Scientist: The target is a bacterial VOC family protein. The site covers several strands and neighboring helices and loops.

Target: MSFESKDTAAREGKGGGLQINPYLFFNGNCEAAFTYYAEILGGTIVAMLPHEGTPAAEQVPAEWLGKVLHAKLKIGDQFLMASDAPPGRFAPPQGFSVNINIESPQEAERIFEALAKDGKVTMPIGQTFWALRFGMLVDQFGTPWMINCQEAS

Starting antibody Fv: VH: QVHLEESGGGLVKPGGSLRLSCVASGFSFRFLVISWIRQAPGKGLEWLSYIYTGIPSPSNADSMKGRFTISRDNARSSLYLQVHSLRVEDTAVYYCARESYDLSSEVWYFEHWGQGTLVTVSS VL: QSALTQPPSASGTPGQRVTISCSGSSSNLGSSYVHWYQQLPGTAPKLLIYSNNKRASGVPDRFSGSRSGTSASLAISGLRSEDEADYYCAATESDEPRAVFGTGTKVTVL

The predicted pose of the binder on its target:
């Protein structure tokens, strides 16, 4: 392996290589979820790979071969990652939220309403003592989100 | 096995148009990146454009800025390249290629190629 | 777009080692990886090496790739008459399926 294949500007722009990316698990609907997130958040799906044709195919039943082994969604310089958990291995995500920071109250409301469609609002979006807009939801695919809009500092 | 087959080439006069087709078989047409690449006689390879199949694609194909329009028909496992305002320098063999993604390096590469279809632009 | 630079030709006798260079600059090889394709006369290109140094399925281990900075190299050891072909490098950036090709190298087996 050679890291010499990257130029200096790419390294400097990415802070030396360490990245923290959410990795989400779905129960067979990863493709639909990531397609929807790309539309709402203005992102690009840079990878969407099924189990079929990979070594992972031996670890799933035949009806899961078309389900997502790995997906990667680019939003600006950031990434979300996901897969469809094998049958029987899925658990709804708990104990965290994917947080979206937005400077525009109008964009915060738009994104909140779009993600909340056919989902569950756990805290309606509105002004709080710390934020111009804040809200919490679980979307139709089971992903917990937090929308936080504060003034640009 | 994975097969890609191009068609739609032929002799066309300058200023004409052609629609090239790429039909995929031997794999799911879902979740693919397919590119068009051309090669003028005696010359090297030139990448033209790509499209994601099976998902909404961003408007990122370079052909949309010029004389090429790319589209797909997922039900027929087909990708199309519409070439407008053909010029003599567009004479080439046109290939479609399925790209694969290397998870460890996070890059795409052209793993499977069709046999090509010849477009000749001549008056 | 600027093509990647390759020597126009290379030659060797059977059994020899032939090396093909592929050169770019940081502006066209920035955060990209290099792949190698073989094109036999009258045929479509075929993948040999991807991601700088990984052999495609079915490619003999006498083909190898390497990368240093803005340069890449394909080596063919134990040269055989069936290796007479055109060879192209290509560069793709991380998470972008767009590519730029090298100018091509014709390998002749003497």

Colleague: Structures and outcomes here are all computed, not measured. H: and L: mark the antibody's heavy and light chains, each numbered sequentially; target residues have no prefix.

Scientist: What does H:Y52N/H:P56N do?

Colleague: H:Y52 grazes I45 and V46, and H:P56 grazes T35. Predicted binding is essentially unchanged, so the baseline stays. Only a faint contact from H:N52 to I45 remains, suggesting neither original contributes much.

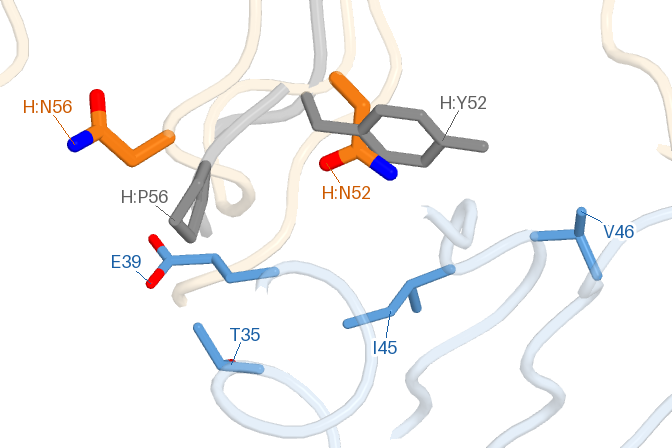
H:Y52N/H:P56N near T35, I45 and V46, with old side chains gray, new ones orange and target residues blue. Dashes in these pictures mark polar contacts in a single prediction; the description keeps to bonds found in a majority of the models.

Scientist: And H:F31Y/L:D95L?

Colleague: H:F31 lies against E31, M48 and P50; L:D95 touches V46 and forms a salt bridge with K72. The candidate is a large predicted loss, with no reliable pose. Losing the bridge may be responsible, but neither substitution is isolated.

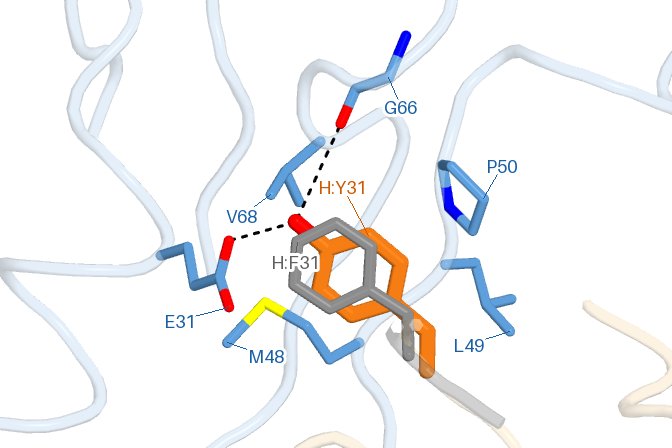
H:F31Y beside E31, M48 and P50.

Scientist: What about H:F31Y/L:D95K?

Colleague: The same contacts are at stake, and the calculation strongly disfavors it. The antibody's placement is uncertain, though lysine could plausibly repel K72.

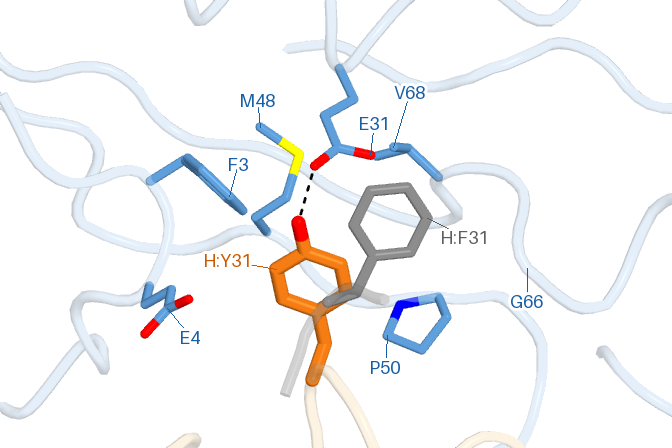
H:F31Y with E31, M48, P50 and G66.

Scientist: H:Y101D/L:D95M?

Colleague: H:Y101 covers A47 and L49, while L:D95 pairs with K72. This is predicted to impair binding severely. No dependable pose emerges; putting a charge against nonpolar residues and removing a salt bridge could both hurt.

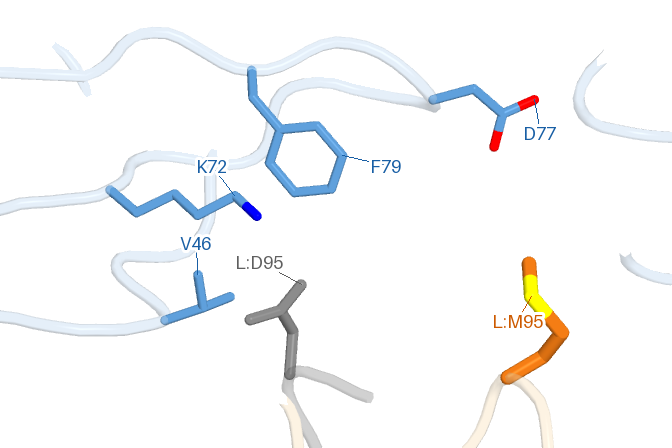
L:D95M overlaid on the earlier pose, near V46 and K72.

Scientist: How does H:I55L/H:Y101F/L:S32Y fare?

Colleague: H:I55 touches I45, H:Y101 meets A47 and L49, and L:S32 has no stable partner. The predicted loss is large. Without a trustworthy pose, contacts cannot identify the cause.

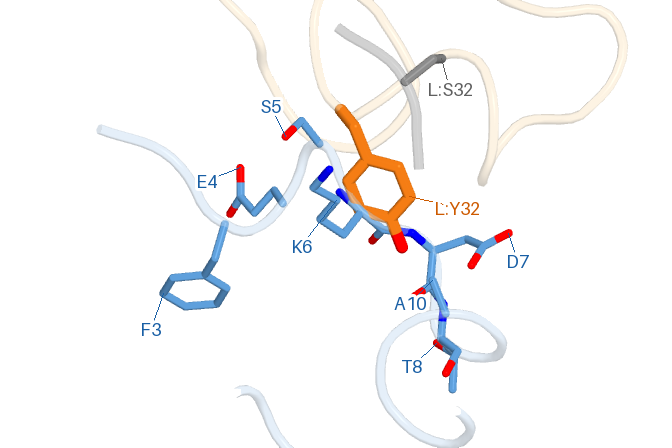
L:S32Y overlaid on the earlier pose, near F3, K6 and D7.

Scientist: And H:F27H/H:G54V?

Colleague: H:F27 lacks a lasting contact, and H:G54 brushes E31. The pair gives a predicted gain and becomes the baseline. In a shifted pose, H:V54 rests against M48 while H:H27 stays unengaged, so added hydrophobic packing is the likelier explanation.

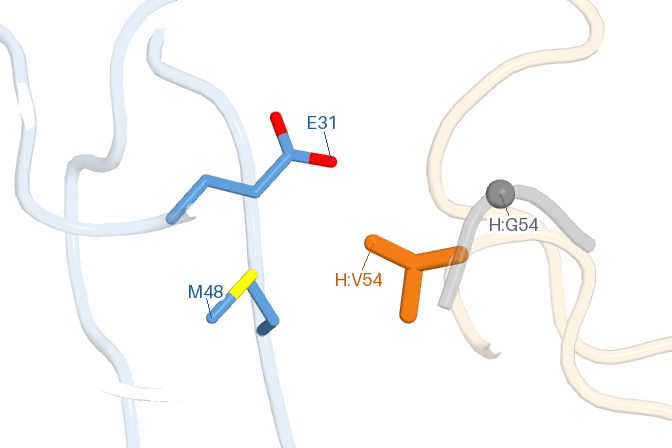
H:G54V beside E31 and M48.

Scientist: What happens with H:Y101T/H:S104Q?

Colleague: H:Y101 sits on A47 and L49; H:S104 has no regular partner. The candidate is heavily disfavored by the calculation and cannot be placed reliably. Threonine may be too small to replace the ring.

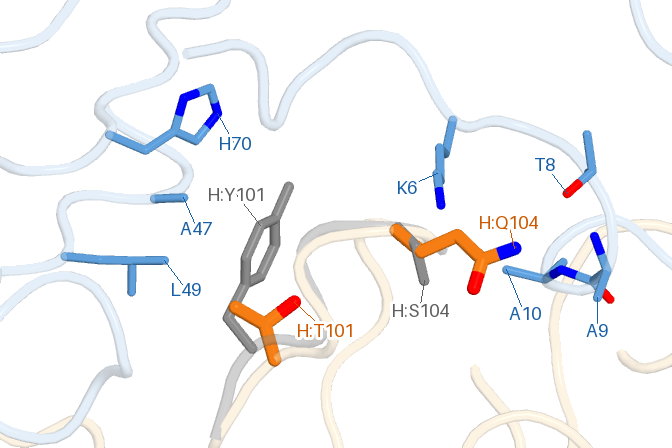
H:Y101T/H:S104Q overlaid on the earlier pose, near A47, L49 and H70.

Scientist: H:F31Y/L:G30K?

Colleague: H:F31 contacts E31, M48 and P50, and L:G30 skims G13. Predicted binding holds level, so neither is kept. H:Y31 retains the packing and hydrogen-bonds to E31 and the G66 backbone. This tolerance suggests the earlier H:F31Y candidates suffer from replacing L:D95.

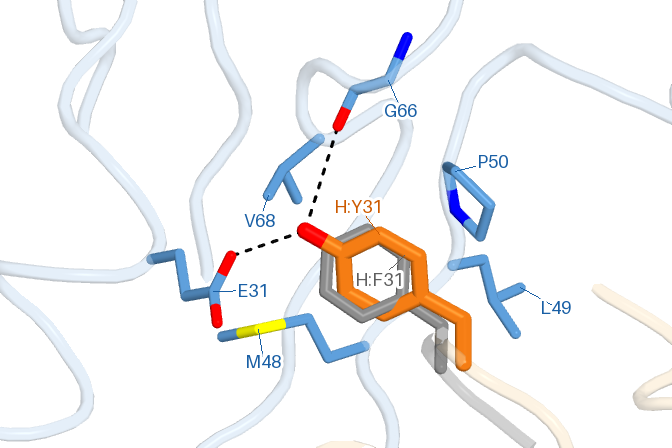
H:F31Y among E31, M48, P50 and G66.

Scientist: And H:S105W/L:G30K?

Colleague: H:S105 makes no consistent contact, and L:G30 skims G13. The calculation is indifferent, and the baseline stands. H:W105 meets K14, L:Y33 bonds to that residue's backbone, and L:K30 grazes E12 and G13. Contacts with this N-terminal stretch apparently add little.

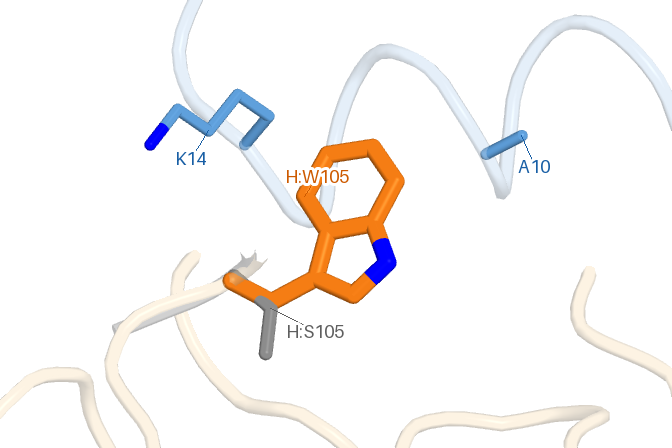
H:S105W near A10 and K14.

Scientist: What about H:F110P/L:N52R?

Colleague: H:F110 has no stable target contact, and L:N52 only brushes A10. The pair is predicted to improve binding and is carried forward. Neither new residue engages the target steadily. The pose shifts, with H:Y52 leaving A47 and moving its hydrogen bond from the M48 backbone to that of V46, but the contacts offer no clear explanation.

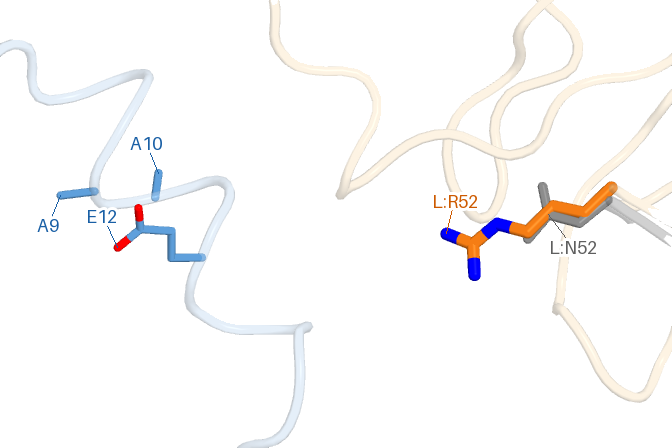
L:N52R with A9, A10 and E12.

Scientist: H:I55T/L:D95W?

Colleague: H:I55 rests on I45; L:D95 touches V46 and bridges to K72. This is a predicted loss. Threonine still meets I45, and tryptophan lies against V46 and K74, but that packing probably cannot replace the charge pair.

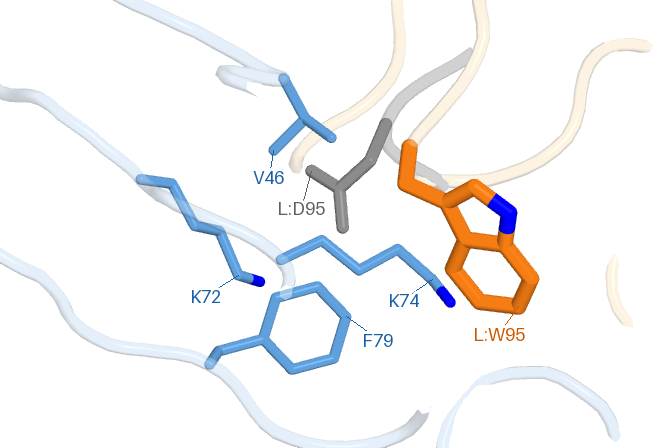
L:D95W near V46, K72 and K74.

Scientist: How about H:R30K/H:I55L/L:S94E?

Colleague: H:R30 forms a salt bridge with E31, H:I55 touches I45, and L:S94 lacks a steady partner. Favored by the calculation, this becomes the baseline. H:K30 keeps the bridge, H:L55 moves onto M48, and L:E94 pairs with K14 and K72. The new salt bridges may drive the gain, although all three substitutions arrive together.

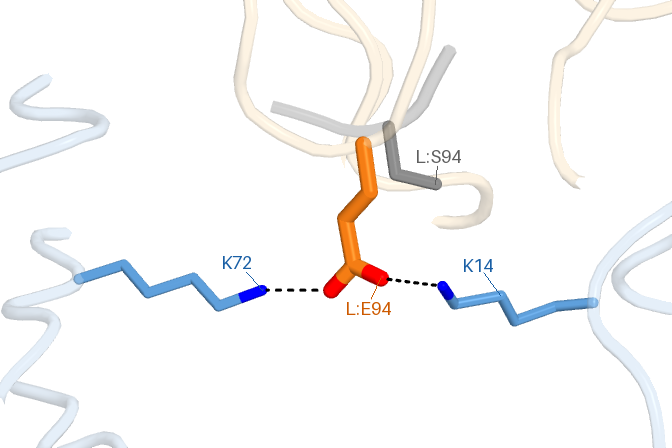
L:S94E with K14 and K72.

Scientist: And H:F31L/H:Y52T?

Colleague: H:F31 lies against E31, M48, P50 and V68, while H:Y52 bonds to the V46 backbone. A predicted gain follows, and both are kept. H:L31 holds M48 and P50; H:T52 disengages. As the pose adjusts, H:S28 hydrogen-bonds to E52 and H:V54 reaches I45, though L:E94 loses K14. Smaller side chains may let the loops settle more favorably.

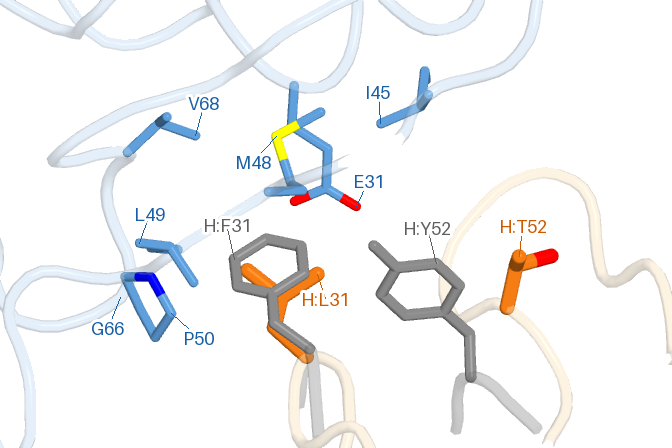
H:F31L/H:Y52T near I45, M48 and P50.

Scientist: What does H:H27F/H:L55G do?

Colleague: By now H:H27 touches E52 and bonds to its backbone, and H:L55 leans on the helix at T35 and E39. Binding is predicted to be greatly impaired. Phenylalanine merely grazes E52, glycine loses the helix, and H:S28 loses a bond to E52. Both the polar anchoring and the leucine's bulk plausibly matter.

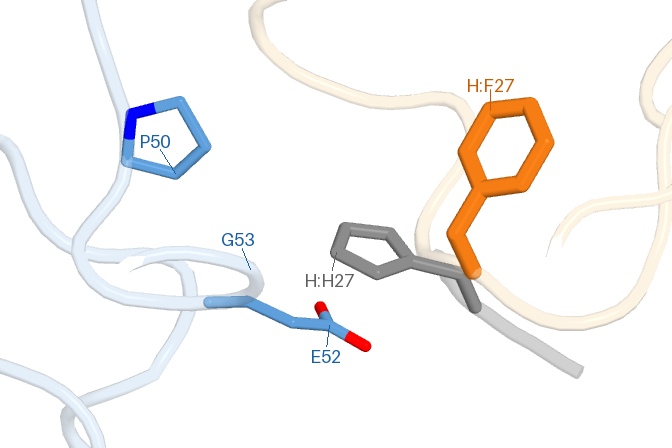
H:H27F beside P50, E52 and G53.

Scientist: H:L55Q/L:S27E/L:D95F?

Colleague: H:L55 meets T35 and E39, L:S27 has no lasting contact, and L:D95 engages V46 and K72. The calculation disfavors this candidate. H:Q55 bonds to the G43 and I45 backbones, L:E27 stays free, and L:F95 contacts V46 and F79. However, K72 loses its bridges to both L:D95 and L:E94, which likely outweighs those additions.

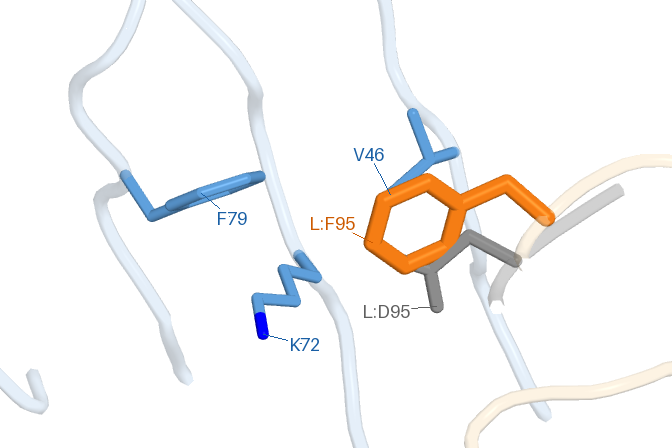
L:D95F near V46, K72 and F79.

Scientist: And L:S26R/L:S27G?

Colleague: Neither serine contacts the target steadily. Predicted binding is about the same, leaving the baseline in place. The replacements are also unengaged, and bridges appearing elsewhere, H:E106 to R11 and L:E94 to K14, again suggest that the N-terminal stretch offers little.

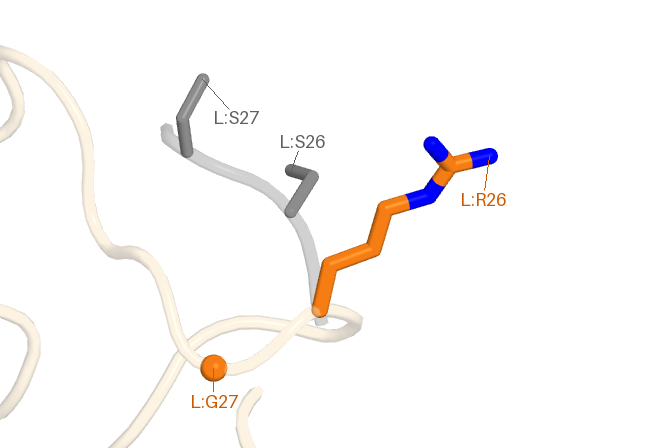
L:S26R/L:S27G, with the old binder overlaid on the new pose and no target residue close enough to draw.

Scientist: What about H:W108L/L:S27Y?

Colleague: H:W108 bonds to the V46 backbone and covers A47 and L49; L:S27 has no stable partner. The result is a large predicted loss. H:L108 only brushes V46, L:Y27 stays free, and several other heavy-chain contacts disappear. Leucine lacks tryptophan's broad ring and hydrogen-bond donor, which probably explains it.

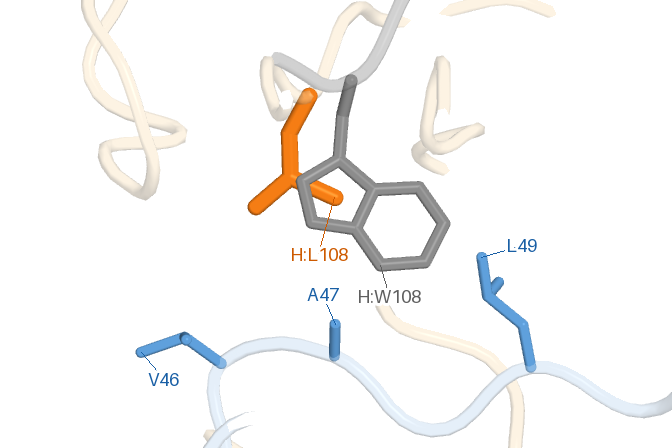
H:W108L beside V46, A47 and L49.

Scientist: Which design is best overall?

Colleague: The baseline carrying H:F27H/H:R30K/H:F31L/H:Y52T/H:G54V/H:I55L/H:F110P and L:N52R/L:S94E. It has a confidently modelled interface and a large predicted gain over the start.

Its sequence: VH: QVHLEESGGGLVKPGGSLRLSCVASGHSFKLLVISWIRQAPGKGLEWLSYITTVLPSPSNADSMKGRFTISRDNARSSLYLQVHSLRVEDTAVYYCARESYDLSSEVWYPEHWGQGTLVTVSS VL: QSALTQPPSASGTPGQRVTISCSGSSSNLGSSYVHWYQQLPGTAPKLLIYSRNKRASGVPDRFSGSRSGTSASLAISGLRSEDEADYYCAATEEDEPRAVFGTGTKVTVL

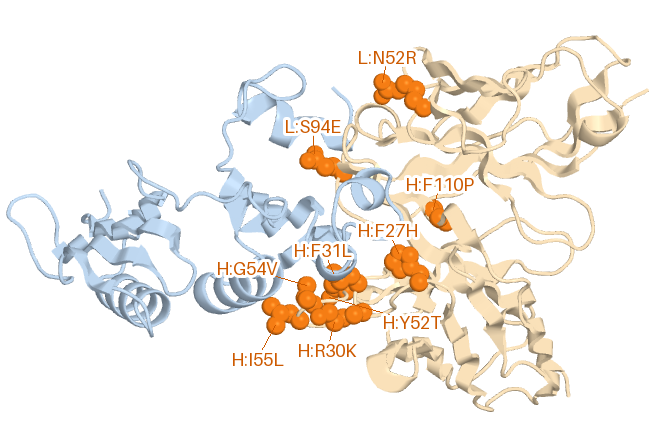
The final complex, with the target pale blue, the binder pale orange and side chains that differ from the start as orange spheres.

Scientist: So what does this target want from a binder?

Colleague: The predictions favor aromatic cover over A47 and L49 from H:Y101 and H:W108, with the tryptophan also bonding to the V46 backbone. They favor acids around K72, at L:D95, L:E94 and H:E106, and a positive side chain such as H:K30 opposite E31. Aliphatic H:L31 and H:V54 suit the patch of I45, M48 and P50, while H:L55 fits against the helix and polar H:H27 and H:S28 hold E52.

Because substitutions come in groups, individual roles remain inferences. Still, every candidate replacing L:D95, H:Y101 or H:W108 is disfavored. The predictions argue against trading the K72 salt bridges for hydrophobic bulk or shrinking those aromatics, and show little reward for extra contacts with the target's N-terminal stretch.